# Mutating an antibody Fv against Mini-ribonuclease 3

Target, Mini-ribonuclease 3 from Clostridiaceae: MEFNLLKSSFTKQEAKNLNPLVLAFVGDAIYEVFIRTYIVNENRNMHVHKLHIEVVSFVKAHAQSEFIKELLKDLNEEELSIYKRGRNSKSGTVPKNADLCEYRSATGFEALFGYLYLTEQNDRINYFINRIIKIKIGE

Starting Fv, with VH and VL each numbered sequentially: VH: QVQLQESGPGLVEPSGTLSLTCAVSGGSMDYDYFWTWVRQTPGTGLEWIGEISEDENTYYNPSLKSRVTISVDKSKNQFSLKLSSVIAADTAAYYCARFNLITEGLDYWGQGTLVTVSS VL: DIQMTQSPSSLSASVGDRVSITCRASQNIRKRLNWYQQKPGKAPKLLINAATNLQSGVPSRVSGSGSGTDFTLTISSLQSEDFATYYCQQYYRLTWTFGQGTKVEIK

Here is the predicted structure of the unmutated complex.
């Protein structure tokens, strides 16, 4: 009963020493949790099939790639370094049907969110999620 | 301004190892770039060999992957190509180049060096 | 691998002519296409990235268009320095692949 999944205690230095793909591994899940929570809250009576469609429009590699293009100017030096390390990281196999530039950018995007989550930078996460929502609405 | 220059032996014996170094000047290696090798022949045209990031993420052309090694020495501002077990078909002009991840292109190239595989 | 097919393989033109070079990808590559110019004995030079983005220092008479599978490089008024070989290159998916080139020769 002492397990606390949501409690993270990584220092910034400890998180920076993680492999960027490990950061992206965490960020993939956590970003989706934030988006799912937002979508459910905005659509309290929507059927789960339609909720899945709405979530995919935020979390697919193309969407993440487009969001990060708009967010780059808002990244501080540390956040930018994490993003670029994730983008450059060699994953196992790039999907055969994926645009490589988008895949790399999405990996960096997820590494950024993983980093912010593990270091408990919730104000930065909230800032970026709100920017992403505004970008998506302005579509 | 950024300059790239290839160096290495111009003649390699069959079954030997082709070994080239690219010296980078006028700029530093950082994570905005992938450091790239391309070769050119009249028969095969331009062929991408592979690339490496400054933190050693490598990608290789699958047709060459078993014989190719690309490495980087950030302290010397250099990256290198080794191609083992060479054959006559490996005779080509070899270029080093920089892939710019921001502008999405091979924006700086070396002058190229001809490597001949012959006994 | 994504095959890149250029046409024509060569063309002859005079100074002042409008020339167009086409490049066709074997699959949809969106706009992940670059154009390079190569003069004899020299390395290729990047002219255009992302199908349409002109590189710094490239004259405005050079332009690129297209997306998906069909792409065009156009030189609106050919100058003496434009006689060279032109290559397209996709960066949609590794392995990077190039077209076989189009040689633009003086008539």
């Amino acid at each position: 009963m002492e397990f606390n999944l949501l409690k993270s205690s990584f220092t910034k230095q400890e998180a920076k020493n993680l492999n960027p793909l490990v950061l992206a591994f965490v960020g993939d899940a956590i970003y989706e949790v934030f988006i799912r929570t937002y979508i459910v809250n905005e659509n309290r009576n929507m059927h789960v099939h339609k909720l899945h469609i709405e979530v995919v429009s935020f979390v697919k590699a193309h969407a993440q790639s487009e969001f990060i293009k708009e967010l780059l100017k808002d990244l501080n030096e540390e956040e930018l370094s994490i993003y670029k390390r994730g983008r450059n990281s060699k994953s196992g196999t790039v999907p055969k049907n994926a645009d490589l530039c988008e895949y790399r950018s999405a990996t960096g995007f997820e590494a950024l969110f993983g980093y912010l989550y593990l270091t408990e930078q919730n104000d930065r996460i909230n800032y970026f999620i709100n920017r992403i929502i505004k970008i998506k609405i302005g579509e | 301004q950024v300059q790239l220059q290839e160096s290495g032996p111009g003649l390699v014996e069959p079954s030997g190892t082709l070994s080239l170094t690219c010296a980078v000047s006028g700029g530093s290696m950082d994570y905005d770039y992938f450091w790239t090798w391309v070769r050119q022949t009249p028969g095969t045209g331009l062929e991408w060999i592979g690339e490496i990031s400054e933190d050693e993420n490598t990608y290789y052309n699958p047709s060459l992957k078993s014989r190719v090694t690309i490495s980087v020495d950030k302290s010397k501002n250099q990256f290198s190509l080794k191609l083992s077990s060479v054959i006559a078909a490996d005779t080509a002009a070899y270029y080093c180049a920089r892939f710019n991840l921001i502008t999405e292109g091979l924006d700086y190239w070396g002058q190229g060096t001809l490597v001949t595989v012959s006994s | 691998d994504i095959q890149m097919t250029q046409s024509p393989s060569s063309l002859s033109a005079s100074v002042g002519d409008r020339v167009s070079i086409t490049c066709r990808a074997s699959q949809n590559i969106r706009k992940r296409l670059n154009w390079y110019q190569q003069k004899p004995g020299k390395a290729p030079k990047l002219l255009i990235n992302a199908a349409t983005n002109l590189q710094s220092g490239v004259p405005s008479r050079v332009s690129g268009s297209g997306s998906g599978t069909d792409f065009t490089l156009t030189i609106s008024s050919l100058q003496s320095e434009d006689f060279a070989t032109y290559y397209c290159q996709q960066y949609y998916r590794l392995t990077w692949t190039f077209g076989q080139g189009t040689k633009v020769e003086i008539k």

Nothing was assayed; the structures and all effects on binding were predicted by a model.

1. The first candidate, VH p.Asn57Thr, replaced a CDR-H2 asparagine that hydrogen-bonded to the target backbone at Asn88 and Lys90 and lay against Ser89. Provided threonine was present, the predicted hold loosened drastically, and the starting design remained the reference. No reliable pose emerged, but the shorter, branched side chain probably could not reach that loop's backbone.

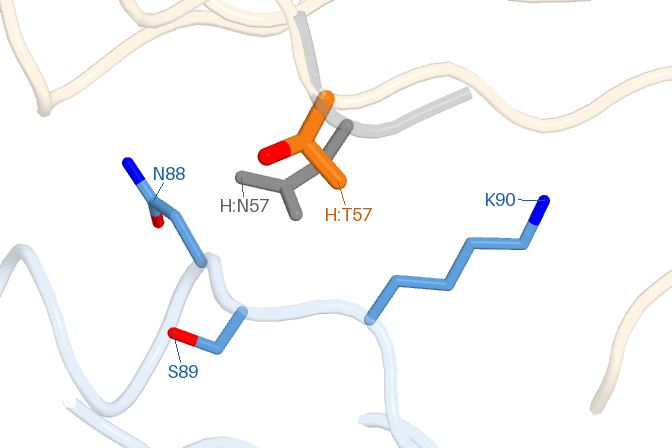
VH p.Asn57Thr, with the old side chain gray, the new one orange, and target Asn88, Ser89 and Lys90 blue. Here and below, any dashes link polar atoms that lie close in one sampled model; the description keeps to bonds found in a majority of the models.

2. Next came VH p.Tyr31Asp + VH p.Leu101Tyr + VL p.Tyr91Met. The original side chains rested on target Lys84, Arg87 and Cys101, respectively. For this variant, the modelled interface bound far worse. The Fv could not be placed with confidence, and no single mutation could be blamed.

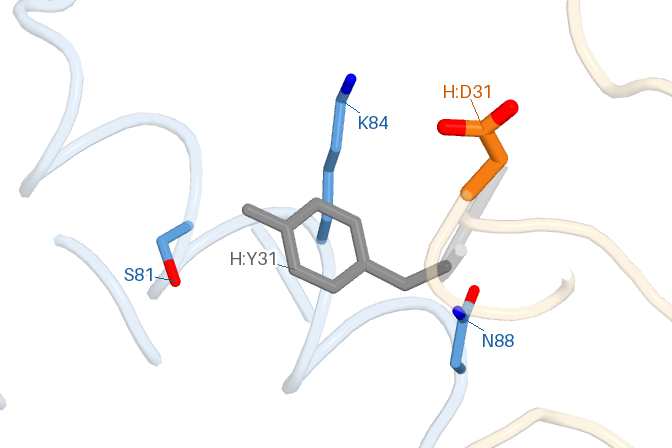
VH p.Tyr31Asp, laid onto the reference pose, beside target Ser81, Lys84 and Asn88.

3. VL p.Tyr91Thr changed only the CDR-L3 tyrosine lying against target Cys101. With threonine in place, predicted binding fell steeply. There was no trustworthy pose to inspect, though a small polar residue would plausibly leave a gap where the ring had met the helix.

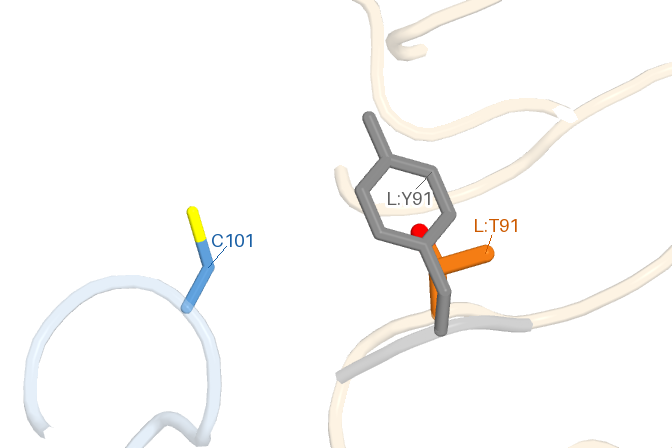
VL p.Tyr91Thr beside target Cys101.

4. VH p.Tyr59Trp exchanged a CDR-H2 tyrosine that leaned on target Lys90 and hydrogen-bonded to the Ser89 backbone. Given tryptophan, the computed hold tightened greatly, and this candidate became the reference. The indole kept the Lys90 contact but not the hydrogen bond, while VH Asn57 lost its Ser89 packing and its bond to Lys90. Those losses did not explain the gain; perhaps the broader ring covered the loop better.

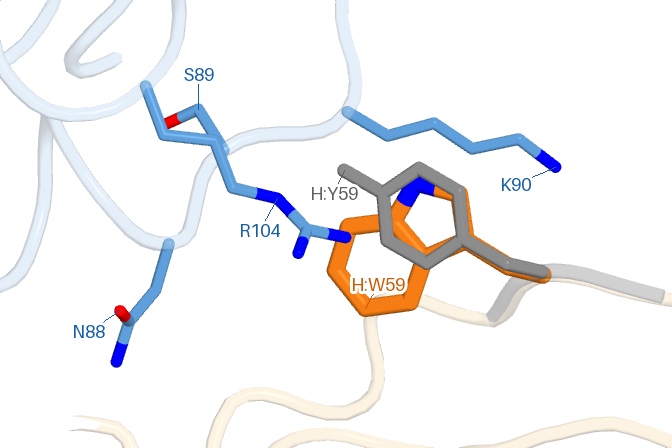
VH p.Tyr59Trp with target Asn88, Ser89, Lys90 and Arg104.

5. VH p.Tyr31Leu + VL p.Arg93Gln altered a CDR-H1 tyrosine resting on target Lys84 and Arg85, and a CDR-L3 arginine that touched target Lys96 and bonded to its backbone. This variant was predicted to bind better, and both mutations were carried forward. VH Leu31 preserved the packing and the main-chain bonds to target Arg87 and Asn88. VL Gln93 stopped packing against Lys96 but bonded to the target backbone both there and at Ala98. An amide may suit that exposed backbone, although neither mutation was tested alone.

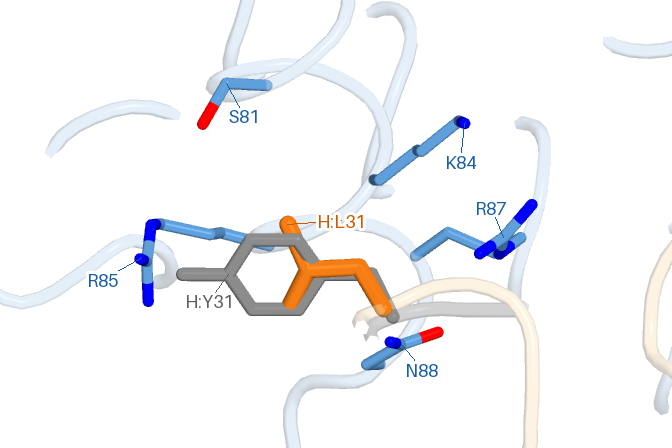
VH p.Tyr31Leu with target Ser81, Lys84, Arg85, Arg87 and Asn88.

6. VH p.Asp55Glu + VH p.Leu101Trp + VL p.Thr95Pro followed. The aspartate had paired with target Arg85, the CDR-H3 leucine had touched Arg87, and the threonine had no lasting contact. With all three in place, predicted binding rose, making this the reference. VH Glu55 added packing to its salt bridge, VH Trp101 spanned target Arg87, Cys101 and Arg104 and hydrogen-bonded to Asn88, and VL Pro95 still made no steady contact. An indole bridging two helical segments was an attractive explanation, but its share was not isolated.

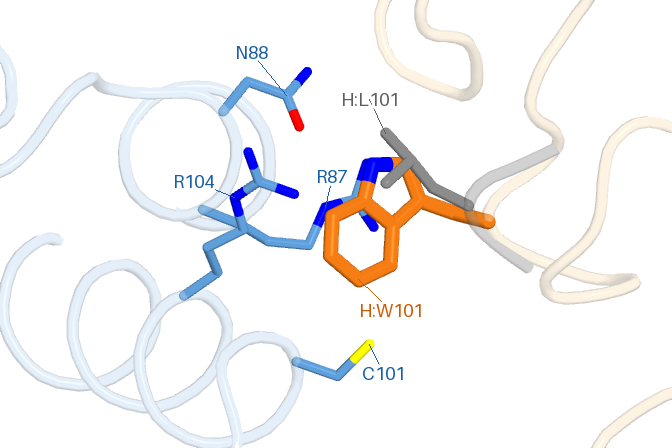
VH p.Leu101Trp among target Arg87, Asn88, Cys101 and Arg104.

7. VH p.Trp101Gly + VL p.Arg30Ser replaced that tryptophan and a CDR-L1 arginine salt-bridged to target Asp99 and Glu102. Provided both were present, the modelled grip weakened sharply. Glycine made no stable contact, and serine only grazed Asp99. The space vacated by the indole was probably costly, though the lost charge could have contributed.

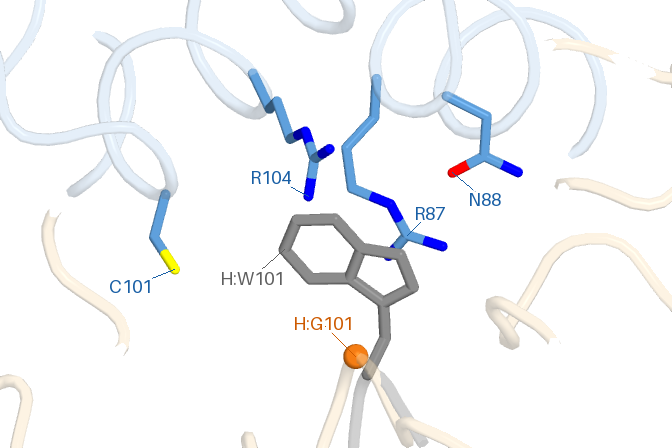
VH p.Trp101Gly among target Arg87, Asn88, Cys101 and Arg104.

8. VH p.Glu51Gln neutralized the CDR-H2 partner of target Arg104. For this variant, the computed interface bound much as before, so the reference stood. Glutamine scarcely reached Arg104, but VH Phe34 now packed against that arginine, possibly offsetting the missing salt bridge.

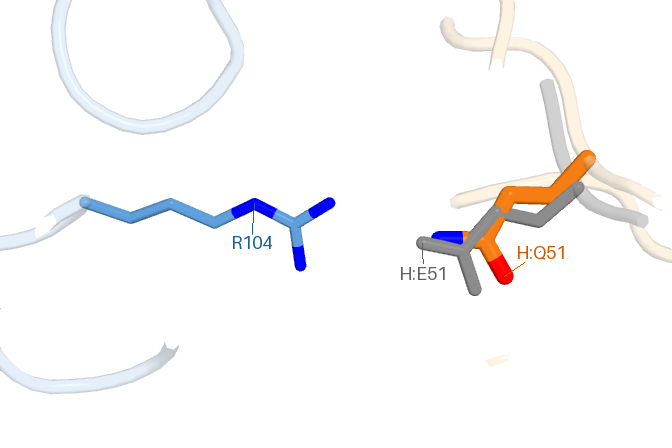
VH p.Glu51Gln beside target Arg104.

9. VH p.Leu31Met + VH p.Phe34Met + VL p.Leu94Ile swapped three hydrophobic residues. The first had lain along target Ser81, Lys84 and Arg85, the second on Asn88, and the third on Leu100. With these in place, predicted binding fell. Each kept its partners, but VH Asn57 and VH Thr58 lost their hydrogen bonds to target Asn88 and Lys90, respectively. The altered shapes may have nudged CDR-H2 out of position.

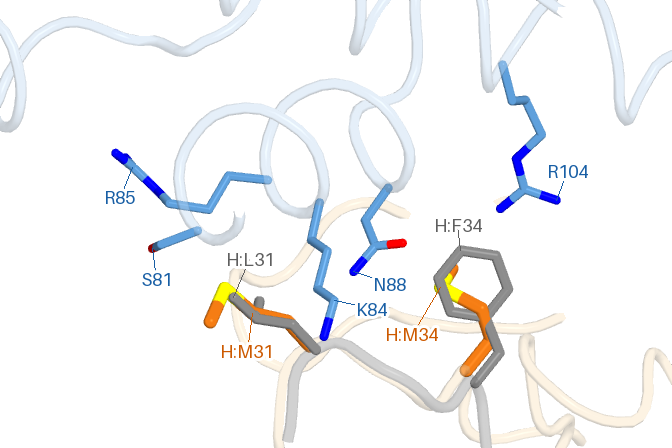
VH p.Leu31Met + VH p.Phe34Met with target Ser81, Lys84, Arg85, Asn88 and Arg104.

10. VH p.Glu51Tyr + VH p.Ser53Tyr + VL p.Tyr92Val involved the glutamate paired with target Arg104, a serine brushing Asn88, and a CDR-L3 tyrosine running along target Asn97 to Leu100. Given all three, the predicted hold loosened. VH Tyr51 hydrogen-bonded to Arg104 and VH Tyr53 met Asn88, while VL Val92 gave up Asn97 and Ala98. VH Glu55 also lost target Arg85, and VH Asn57 its bond to Asn88, suggesting that two added rings crowded CDR-H2.

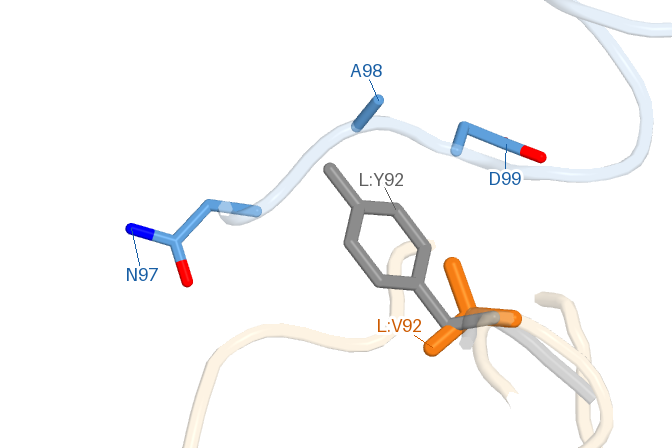
VL p.Tyr92Val beside target Asn97, Ala98 and Asp99.

11. VL p.Arg32Gln replaced a CDR-L1 arginine that lay across target Asp99 and Cys101 and formed a salt bridge with the aspartate. For this variant, the modelled interface bound worse. Glutamine retained only the packing against Asp99, so the arginine's charge, its reach, or both seemed to matter.

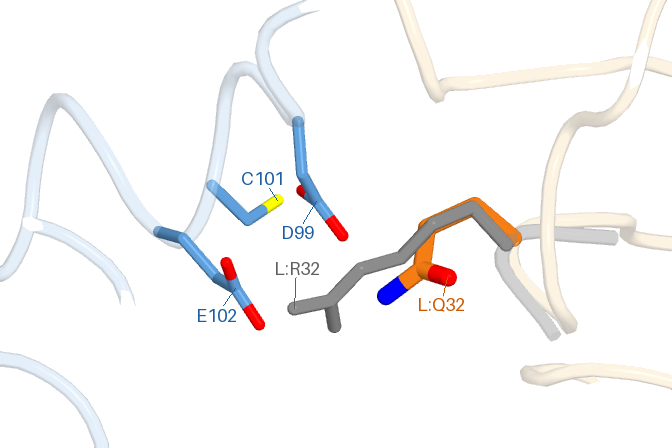
VL p.Arg32Gln with target Asp99, Cys101 and Glu102.

12. VL p.Arg30Lys changed the nearby arginine that bridged target Asp99 and Glu102. With lysine in place, predicted binding stayed about level, and the reference was kept. Both salt bridges survived, suggesting that either cation suited this acidic patch.

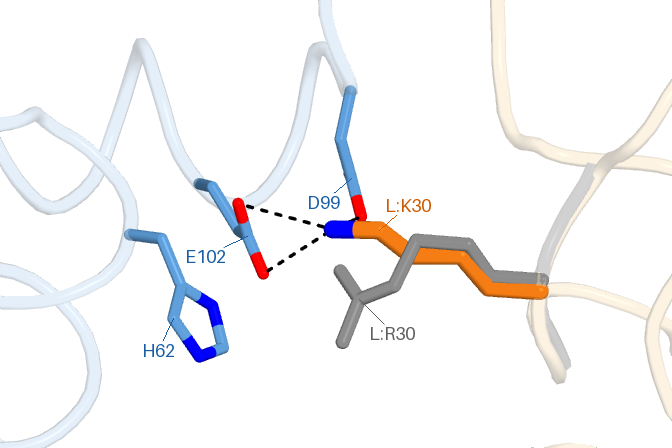
VL p.Arg30Lys with target His62, Asp99 and Glu102.

13. VL p.Tyr92Asn exchanged the tyrosine that covered target Ala98 and Asp99 and bonded to the backbone of Asn97 and Leu100. Provided asparagine was present, the computed grip roughly held, without displacing the reference. Of those contacts, only the bond between main chains at Leu100 remained. VL Arg30 also traded both salt bridges for a bond to target Asn97 and packing on Asp99. Apparently neither the ring nor those bridges was indispensable.

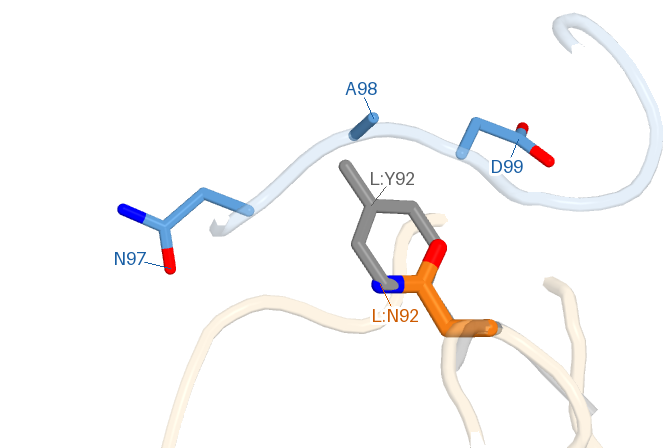
VL p.Tyr92Asn beside target Asn97, Ala98 and Asp99.

14. VL p.Trp96Phe altered a CDR-L3 ring seated against target Leu100. This variant was predicted to bind about as well as the reference and was not retained. Phenylalanine still met Leu100, so the smaller aromatic seemed sufficient.

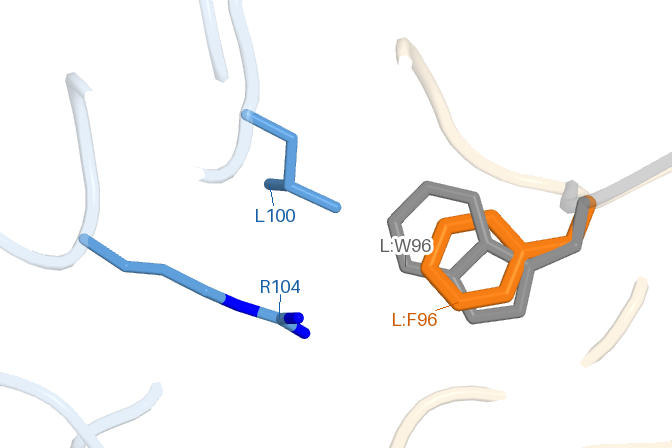
VL p.Trp96Phe with target Leu100 and Arg104.

15. VH p.Glu51Gln + VL p.Tyr92Phe revisited the salt bridge to target Arg104 and the tyrosine bonded to target Asn97. With both in place, modelled binding hardly moved, and the reference stayed. VH Phe34 again met Arg104 as the bridge disappeared. VL Phe92 lay along target Asn97 to Asp99 and kept the main-chain bond to Leu100, implying little need for the hydroxyl.

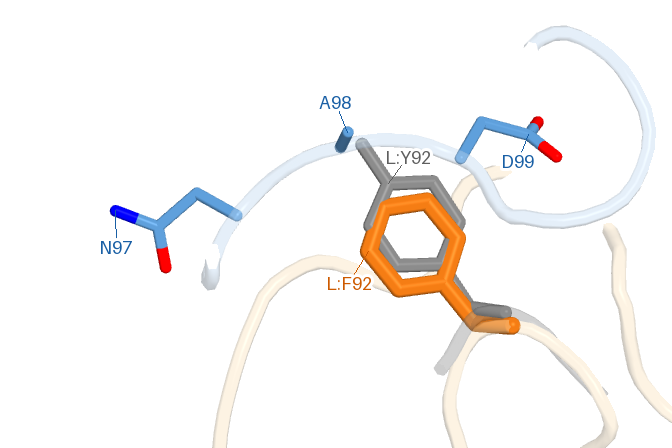
VL p.Tyr92Phe beside target Asn97, Ala98 and Asp99.

16. VH p.Asn57Pro + VH p.Trp101Pro + VL p.Tyr92Lys replaced the asparagine on target Asn88 to Lys90, the tryptophan between the helical segments, and the tyrosine along target Asn97 to Leu100. Given these three, the predicted hold loosened severely. VH Pro57, lacking a hydrogen-bond donor, merely skimmed Asn88 and Lys90, and VH Pro101 retained only target Arg87. VL Lys92 kept most of the tyrosine's contacts, making the prolines the likelier cause.

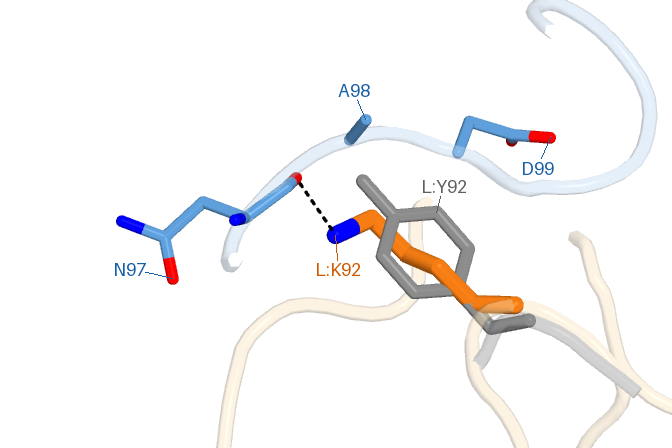
VL p.Tyr92Lys beside target Asn97, Ala98 and Asp99.

The best design was candidate 6, which had a confidently modelled interface and was predicted to bind far better than the start. It carried VH p.Tyr31Leu + VH p.Asp55Glu + VH p.Tyr59Trp + VH p.Leu101Trp + VL p.Arg93Gln + VL p.Thr95Pro.

Its sequence: VH: QVQLQESGPGLVEPSGTLSLTCAVSGGSMDLDYFWTWVRQTPGTGLEWIGEISEEENTWYNPSLKSRVTISVDKSKNQFSLKLSSVIAADTAAYYCARFNWITEGLDYWGQGTLVTVSS VL: DIQMTQSPSSLSASVGDRVSITCRASQNIRKRLNWYQQKPGKAPKLLINAATNLQSGVPSRVSGSGSGTDFTLTISSLQSEDFATYYCQQYYQLPWTFGQGTKVEIK

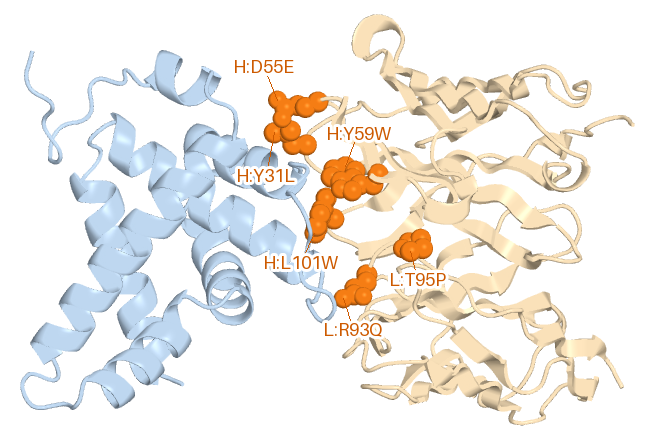
The whole final complex, with the target pale blue, the binder pale orange, and side chains that differ from the start as orange spheres.

Against this target, the predictions favored tryptophan at VH 59 against target Lys90, the only gain traced to a single mutation. They also favored tryptophan at VH 101, across target Arg87, Cys101 and Arg104, although that position always changed alongside others. Single mutations supported keeping the amide of VH Asn57 on the target backbone near Asn88, the ring of VL Tyr91 on Cys101, and the long cation of VL Arg32 on Asp99. VH Leu31, VH Glu55, VL Gln93 and VL Pro95 belonged to favorable combinations, with their individual value unresolved.

There was room for glutamine at VH 51, lysine at VL 30, asparagine or phenylalanine at VL 92, and phenylalanine at VL 96. The predictions disfavored threonine at VH 57 or VL 91 and glutamine at VL 32. They also went against combinations that put glycine or proline at VH 101, tyrosines at VH 51 and 53, or methionines at VH 31 and 34.